Engineer: The binder covers a mostly helical surface, plus a short stretch of loop, on the N-terminal MTTase domain of RimO, the ribosomal protein uS12 methylthiotransferase from Salinispora arenicola.

The target sequence is: RRVALLTLGCARNEVDSEELAARLHADGWQVTTDGEGAEVVVVNTCGFVEKAKQDSIQTLLAAAETGAKVVAAGCMAERYGRELADSLPEAQAVLSFDDYPDISDRLGAVLA

The starting 64-residue minibinder is: PSKRESLLRLRRLGRRELAGKDPEDVREYERRIDRLLRMVRRGEPVTTDDMMMLILMFLDILDQ

The predicted pose of the binder on its target:
């Protein structure tokens, strides 16, 4: 099972992505950062400044155009939650920070 | 979903979720949706960037 973990924004998001990647590796996922051939793409969004919000939404939409399942995580997902999910049905899931311990199960459910 | 379906969804979402926000901003959001719907009817291209900007407008108004 292949997952791309695309990280936007600041060093904090990079730390969170390393933790998510470690959890996914532990459960046998092949984790990449470039999106090539991934069955699911997780975008670790950033909403701190307007440019980061633009890049996050653009990245989510671009990933959906490839046909991969798309999952939003990070601070936009946390801040906007259901409203992001409703505005962006191309995302198969929107994860809160509380979902991170269960990320492998959540991605497995997206692929089922 | 088609661009038309997405635009209609964003229009409904705005009416549901943006109540009480700055009415000038909400009207501009609705006008942009209506313009993009007219472009779809005329067969003019509506791009991914058009959709991105609309989603961002929605989220920015929601933050008010």
């Amino acid at each position: 099972r292949r997952v791309a973990l695309l990280t936007l924004g600041c060093a904090r998001n990079e730390v969170d992505s390393e933790e998510l990647a470690a959890r996914l590796h532990a459960d046998g996922w092949q984790v990449t950062t470039d999106g090539e051939g991934a069955e699911v793409v997780v975008v670790n969004t950033c909403g701190f400044v307007e440019k980061a919000k633009q890049d996050s939404i653009q990245t989510l939409l671009a990933a959906a155009e490839t046909g991969a399942k798309v999952v939003a995580a990070g601070c936009m997902a946390e801040r906007y939650g259901r409203e992001l999910a409703d505005s962006l049905p191309e995302a198969q899931a929107v994860l809160s920070f509380d979902d991170y311990p269960d990320i492998s199960d959540r991605l497995g459910a997206v692929l089922a | 979903p088609s661009k038309r379906e997405s635009l209609l969804r964003l229009r409904r979402l705005g009416r549901r979720e943006l109540a009480g926000k700055d009415p000038e901003d909400v009207r501009e959001y609705e006008r942009r949706i209506d313009r993009l719907l007219r472009m779809v009817r005329r067969g003019e291209p509506v791009t991914t960037d058009d959709m991105m900007m609309l989603i961002l407008m929605f989220l920015d108004i929601l933050d008010q």

How are its variants judged?

Analyst: Every structure and outcome here is a prediction, with no binding measurement behind it. Each variant is built on the best design so far, the template, and compared with it.

Engineer: What happens with R9F in binder helix 1 and D63H in helix 3?

Analyst: The variant ranks far worse. In the template, Arg9 hydrogen-bonds to the backbone of target Asp86 and rests against Pro89, while Asp63 forms a salt bridge with target Arg79 and a hydrogen bond with Tyr80. The variant cannot be placed reliably, so its contacts are unknown. Losing either polar anchor could be responsible.

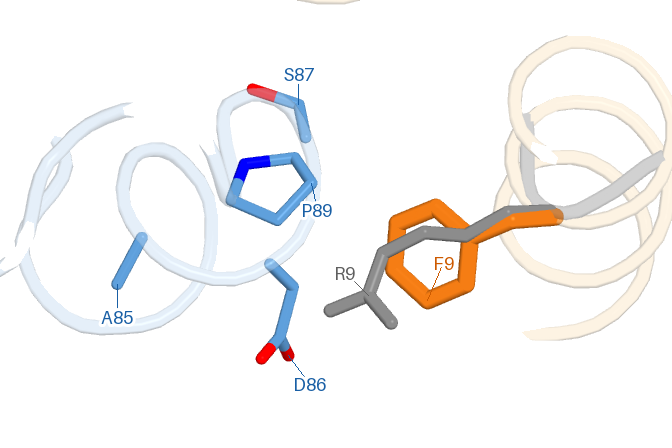
R9F laid onto the template's pose, with the old side chain gray, the new one orange, and target Asp86, Ser87 and Pro89 blue. Dashes in these pictures mark polar contacts in a single prediction; the text counts only contacts that most of the models share.

Engineer: And D60Q with L62Y, both in helix 3?

Analyst: Predicted affinity falls. Asp60 pairs with target Lys53 but sits near the like-charged Glu50; Gln60 gives up that salt bridge and hydrogen-bonds to Glu50. Tyr62 keeps leucine's contact with target Glu83, adds a hydrogen bond to it and reaches Tyr80. Extra contacts need not mean a better design.

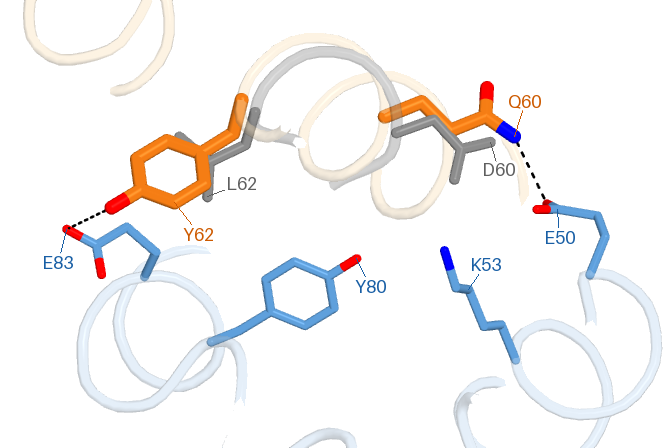
L62Y and D60Q with target Glu50, Lys53, Tyr80 and Glu83.

Engineer: What about L59I with D63H, on the same helix?

Analyst: This pair is predicted to bind far more weakly. Both positions still touch target Tyr80, but His63 lacks aspartate's hydrogen bond to it and the bridge to target Arg79. Binder Arg16 also loses its bridge to target Asp86. The missing carboxylate is a plausible cause, though D63H never appears alone.

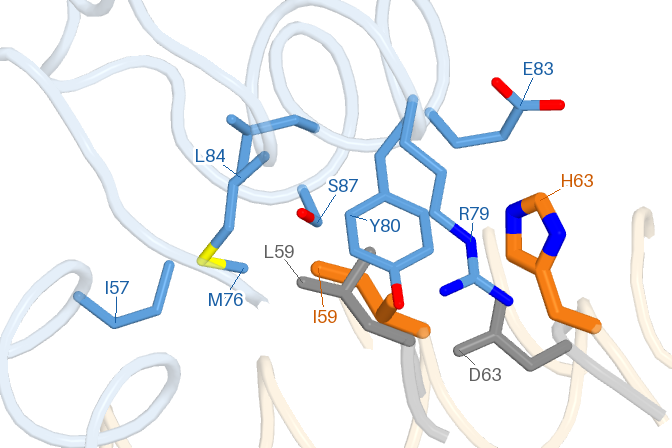
L59I and D63H with target Met76, Arg79, Tyr80 and Leu84.

Engineer: How do T48N and D49N fare, near the start of helix 3?

Analyst: They rank better, and both enter the template. Like threonine, Asn48 lies against target Leu61 and hydrogen-bonds to Glu65, while position 49 still only grazes target Gln58. The contacts don't explain the gain, though shedding a negative charge might suit this acidic target.

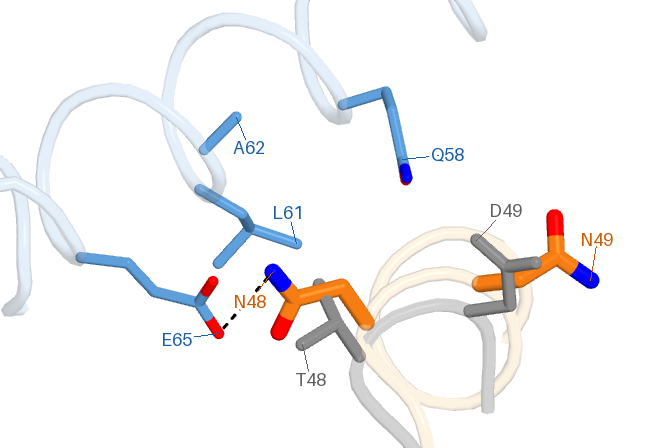
T48N and D49N with target Gln58, Leu61 and Glu65.

Engineer: What do R31E and V40I do in helix 2?

Analyst: The ranking is about level, so the template stays. Neither position has a lasting contact with the target before or after, which may be why even a charge reversal is tolerated.

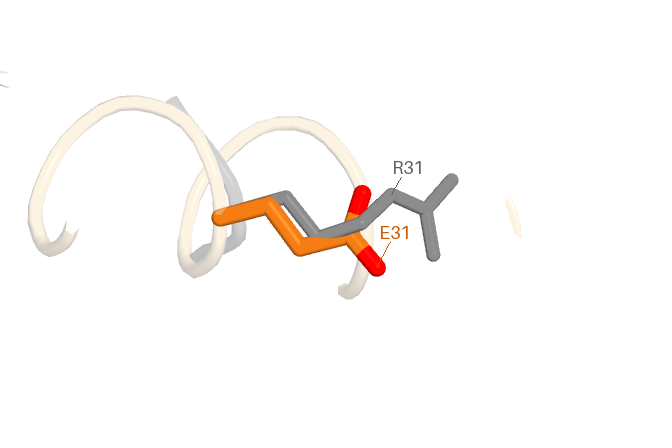
R31E, with no target residue near enough to draw.

Engineer: And M52R by itself, in helix 3?

Analyst: It underperforms in silico. Met52 lies across target Gln54, Ile57 and Gln58. Arginine gains a hydrogen bond to Gln58 but leaves Gln54. A flexible nonpolar chain probably fits beside Ile57 better than a charged one that is costly to take out of water.

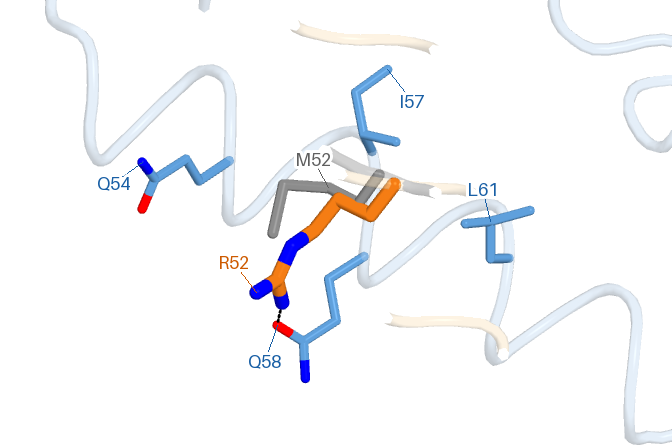
M52R with target Gln54, Ile57, Gln58 and Leu61.

Engineer: What comes of N48A with M53T, also in helix 3?

Analyst: By the model, the variant is less likely to bind. Ala48 loses the hydrogen bond to target Glu65 and scarcely reaches Leu61, and Thr53 gives up methionine's faint touch on target Gln54. Position 48 loses more, but either shortening could contribute.

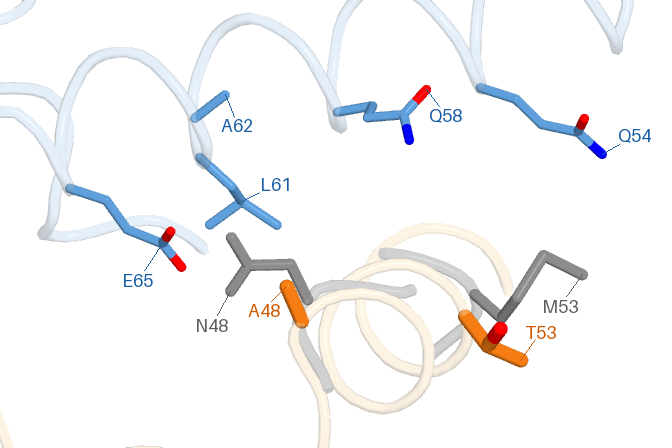
N48A and M53T with target Gln54, Leu61 and Glu65.

Engineer: How about I55N, midway along that helix?

Analyst: Predicted affinity falls steeply. Binder Ile55 makes a hydrophobic contact with target Ile57, and with asparagine no dependable binding arrangement emerges. Since this swap stands alone, it suggests the spot tolerates a polar amide poorly.

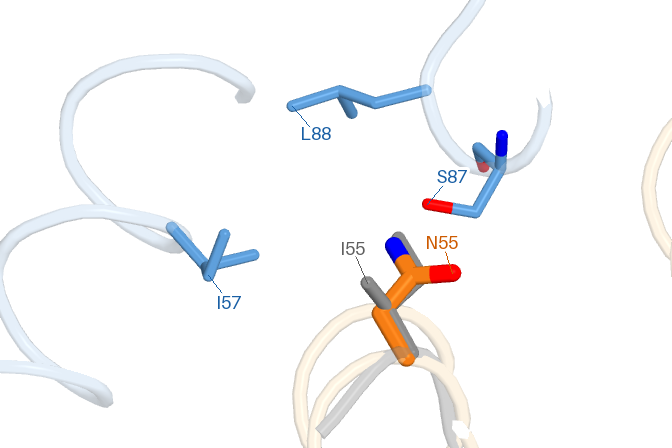
I55N laid onto the template's pose, with target Ile57, Ser87 and Leu88.

Engineer: What about K3R and S6T in helix 1?

Analyst: The pair outperforms the template in silico, and both are carried forward. Arg3, like lysine, only brushes target Glu65. Ser6 skims target Glu90, whereas Thr6 settles against Pro89, although binder Pro1 loses contact with Glu90. Threonine's extra methyl group may suit the proline ring, but its share of the gain isn't isolated.

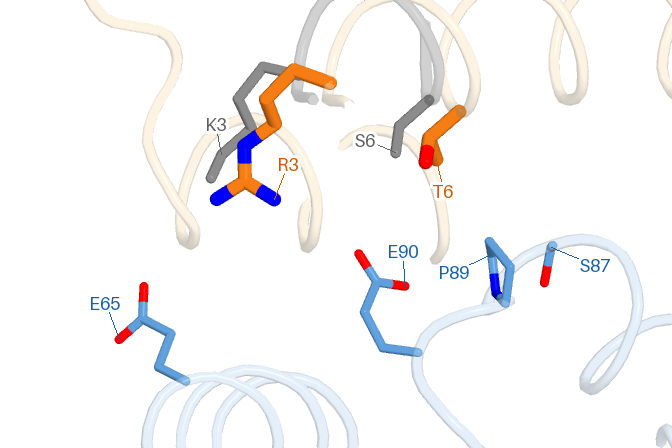
S6T and K3R with target Glu65, Pro89 and Glu90.

Engineer: And L56V alone, in helix 3?

Analyst: It is predicted to bind more tightly and joins the template. Leu56 touches target Lys53, Gln54 and Ile57. Valine keeps the latter two, and binder Asp63 gains a salt bridge to Lys53. The shorter side chain may leave that lysine room to reach another partner.

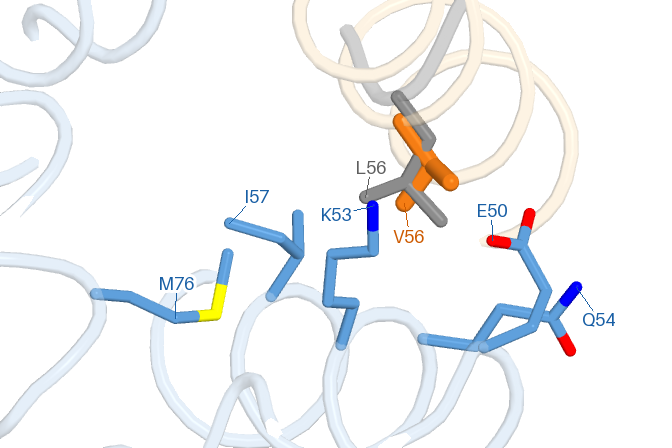
L56V with target Lys53, Gln54 and Ile57.

Engineer: What follows from I55A with D60Q?

Analyst: The design ranks far worse. Ala55 still meets target Ile57, with less nonpolar surface to offer. Gln60 trades the bridge to target Lys53 for contact and a hydrogen bond with Glu50. Farther off, binder Arg9 and Arg16 lose their bonds to target Asp86, and Pro1 leaves target Pro89, suggesting that the whole binder sits differently.

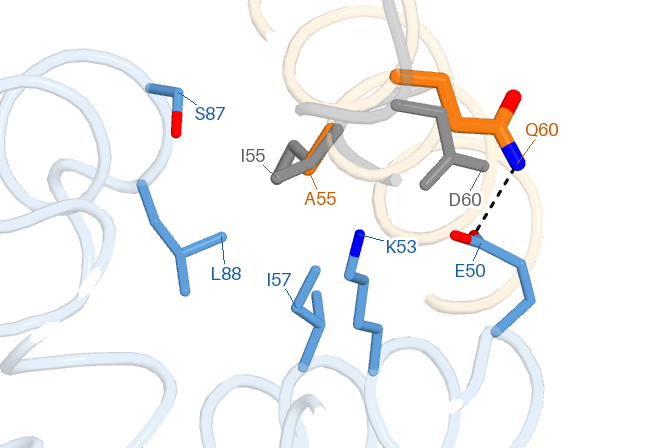
I55A and D60Q with target Glu50, Lys53 and Ile57.

Engineer: How does L10Q in helix 1 do alongside V56L?

Analyst: Binding is predicted to be much weaker. Gln10 keeps leucine's contact with target Ser87 and adds a hydrogen bond to its backbone. Leu56 returns to target Lys53, and binder Asp63 loses its bridge there, which fits the crowding idea. Binder Thr6 also leaves target Pro89. Undoing the valine probably costs something, and a polar residue at 10 may add to it.

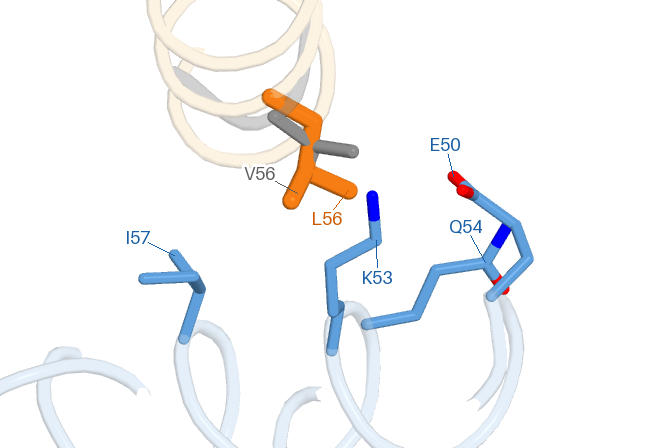
V56L with target Lys53, Gln54 and Ile57.

Engineer: What does N49E do?

Analyst: Predicted affinity hardly moves, and Asn49 stays. Either residue makes only glancing contact with target Gln58. Restoring a negative charge at no clear cost argues against charge removal as the explanation for the earlier gain from T48N with D49N.

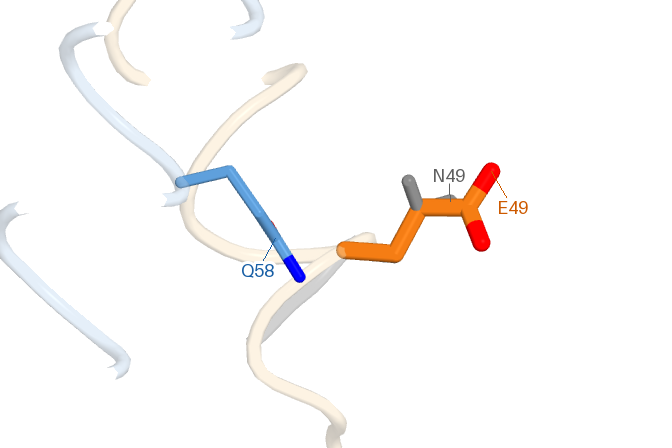
N49E with target Gln58.

Engineer: And R16H in helix 1 with F58Y in helix 3?

Analyst: They rank about the same as the template, which is kept. His16 loses the salt bridge to target Asp86, while Tyr58 sits against target Ser87 as phenylalanine does. Binder Glu17 is also no longer near the like-charged target Glu83. The bridge may be dispensable, or the effects may cancel.

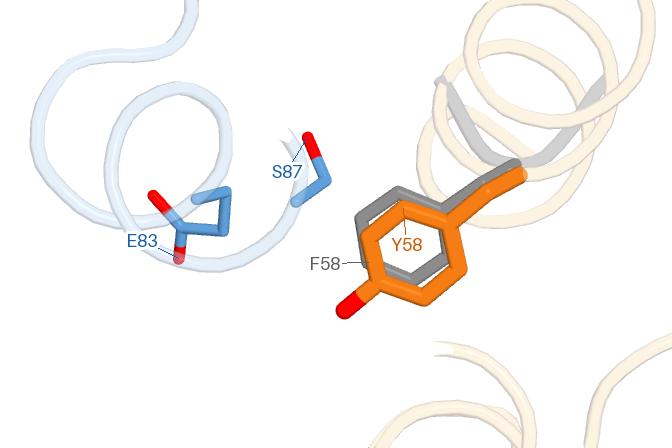
F58Y with target Glu83 and Ser87.

Engineer: What about N48T and D63E, at opposite ends of helix 3?

Analyst: That variant ranks worse. Thr48 keeps target Leu61 and Glu65 as partners, and Glu63 keeps the bonds to target Lys53, Arg79 and Tyr80. Binder Arg3 gains a bridge to target Glu65 and binder Met53 meets target Gln54, but Thr6 slips off target Pro89. These contacts give no clear explanation, though the result fits a preference for asparagine at 48.

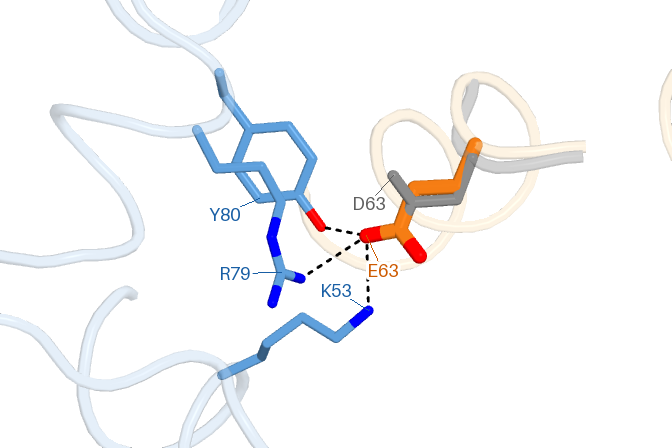
D63E with target Lys53, Arg79 and Tyr80.

Engineer: How do L13R in helix 1 and L59Y in helix 3 fare?

Analyst: They underperform by a wide margin in silico. Leu13 rests on target Asp86 and Ser87, whereas arginine shifts to Glu83 and bonds to its backbone. Tyr59 keeps target Tyr80, reaches Leu84 and hydrogen-bonds to Ser87. Meanwhile binder Arg9 and Arg16 lose target Asp86, and Arg9 also leaves Pro89. The larger residues may displace helix 1.

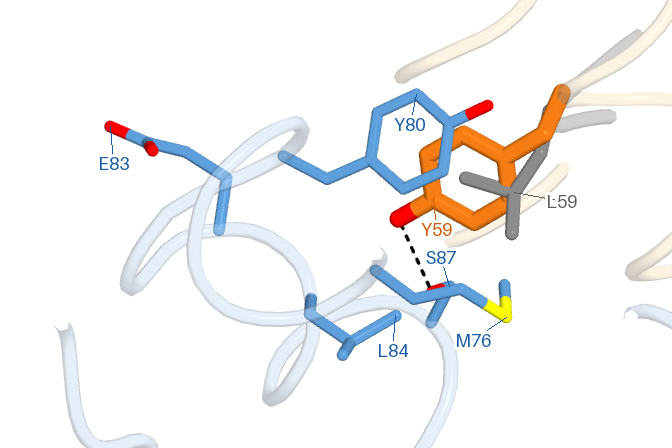
L59Y with target Tyr80, Leu84 and Ser87.

Engineer: And L13Y with L59W?

Analyst: The model makes binding far less likely. Tyr13 keeps target Asp86 but loses Ser87. Trp59 spreads over target Ile57, Met76, Tyr80 and Leu84 and hydrogen-bonds to Ser87. Binder Asn49 and Ile55 gain contacts too, yet Arg9, Arg16 and Phe58 lose theirs with target Pro89, Asp86 and Ser87, respectively. Again, bulk at either position may unseat its neighbours.

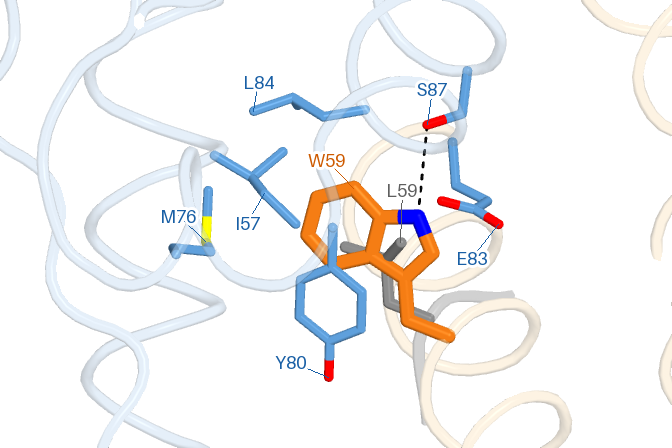
L59W with target Ile57, Met76, Tyr80, Leu84 and Ser87.

Engineer: What about M39K in helix 2 with D60N?

Analyst: The ranking is essentially unchanged, so neither is adopted. Position 39 stays off the interface. Asn60 hydrogen-bonds to both target Glu50 and Lys53, replacing a repulsion and a salt bridge. Unlike glutamine, it keeps a link to the lysine, which may make the trade an even one.

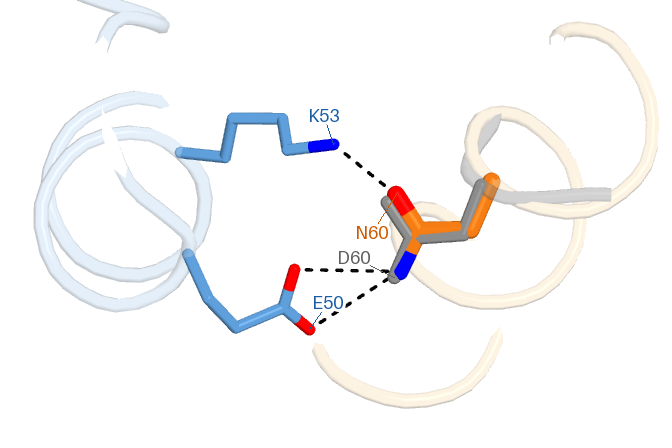
D60N with target Glu50 and Lys53.

Engineer: Which design comes out best overall?

Analyst: The one carrying K3R, S6T, T48N, D49N and L56V. It ranks far better than the start, and its interface is predicted with confidence.

Its sequence is: PSRRETLLRLRRLGRRELAGKDPEDVREYERRIDRLLRMVRRGEPVTNNDMMMLIVMFLDILDQ

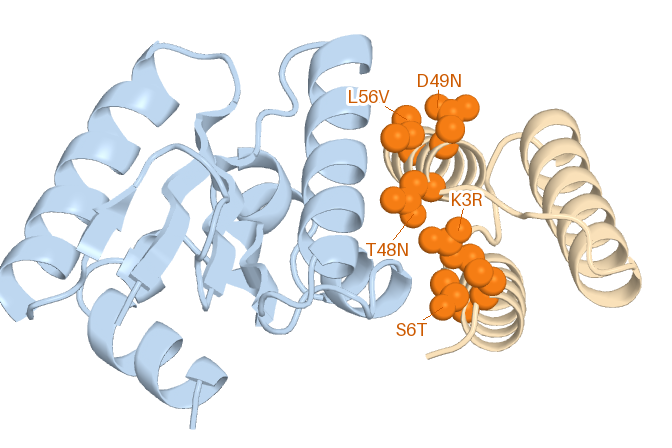
The whole final complex, with the target pale blue, the binder pale orange and side chains that differ from the start as orange spheres.

Engineer: So what does this target want from a binder?

Analyst: The predictions favor a nonpolar strip of moderate size on binder helix 3. Met52, Ile55 and the compact Val56 gather around target Ile57, and single swaps support each choice. Evidence elsewhere comes mostly from pairs and is less certain. It favors Leu59 against target Tyr80, with polar anchors at both ends: Asn48 by target Leu61 and Glu65, and Asp63 bonded to target Lys53, Arg79 and Tyr80. Binder position 60 appears to accept aspartate or asparagine, both of which engage Lys53.

On helix 1, the favored arrangement has Thr6 and Arg9 against target Pro89, Arg9 bonded to the backbone of target Asp86, and Leu10 and Leu13 over target Ser87. Binder position 49 and the sampled helix 2 sites look permissive.

The predictions advise against arginine at 52, a polar or very small residue at 55, histidine at 63, and enlarging 13 and 59 together. Added hydrogen bonds often accompany a worse rank here, so judge each swap by whether both helices keep their hold on the target.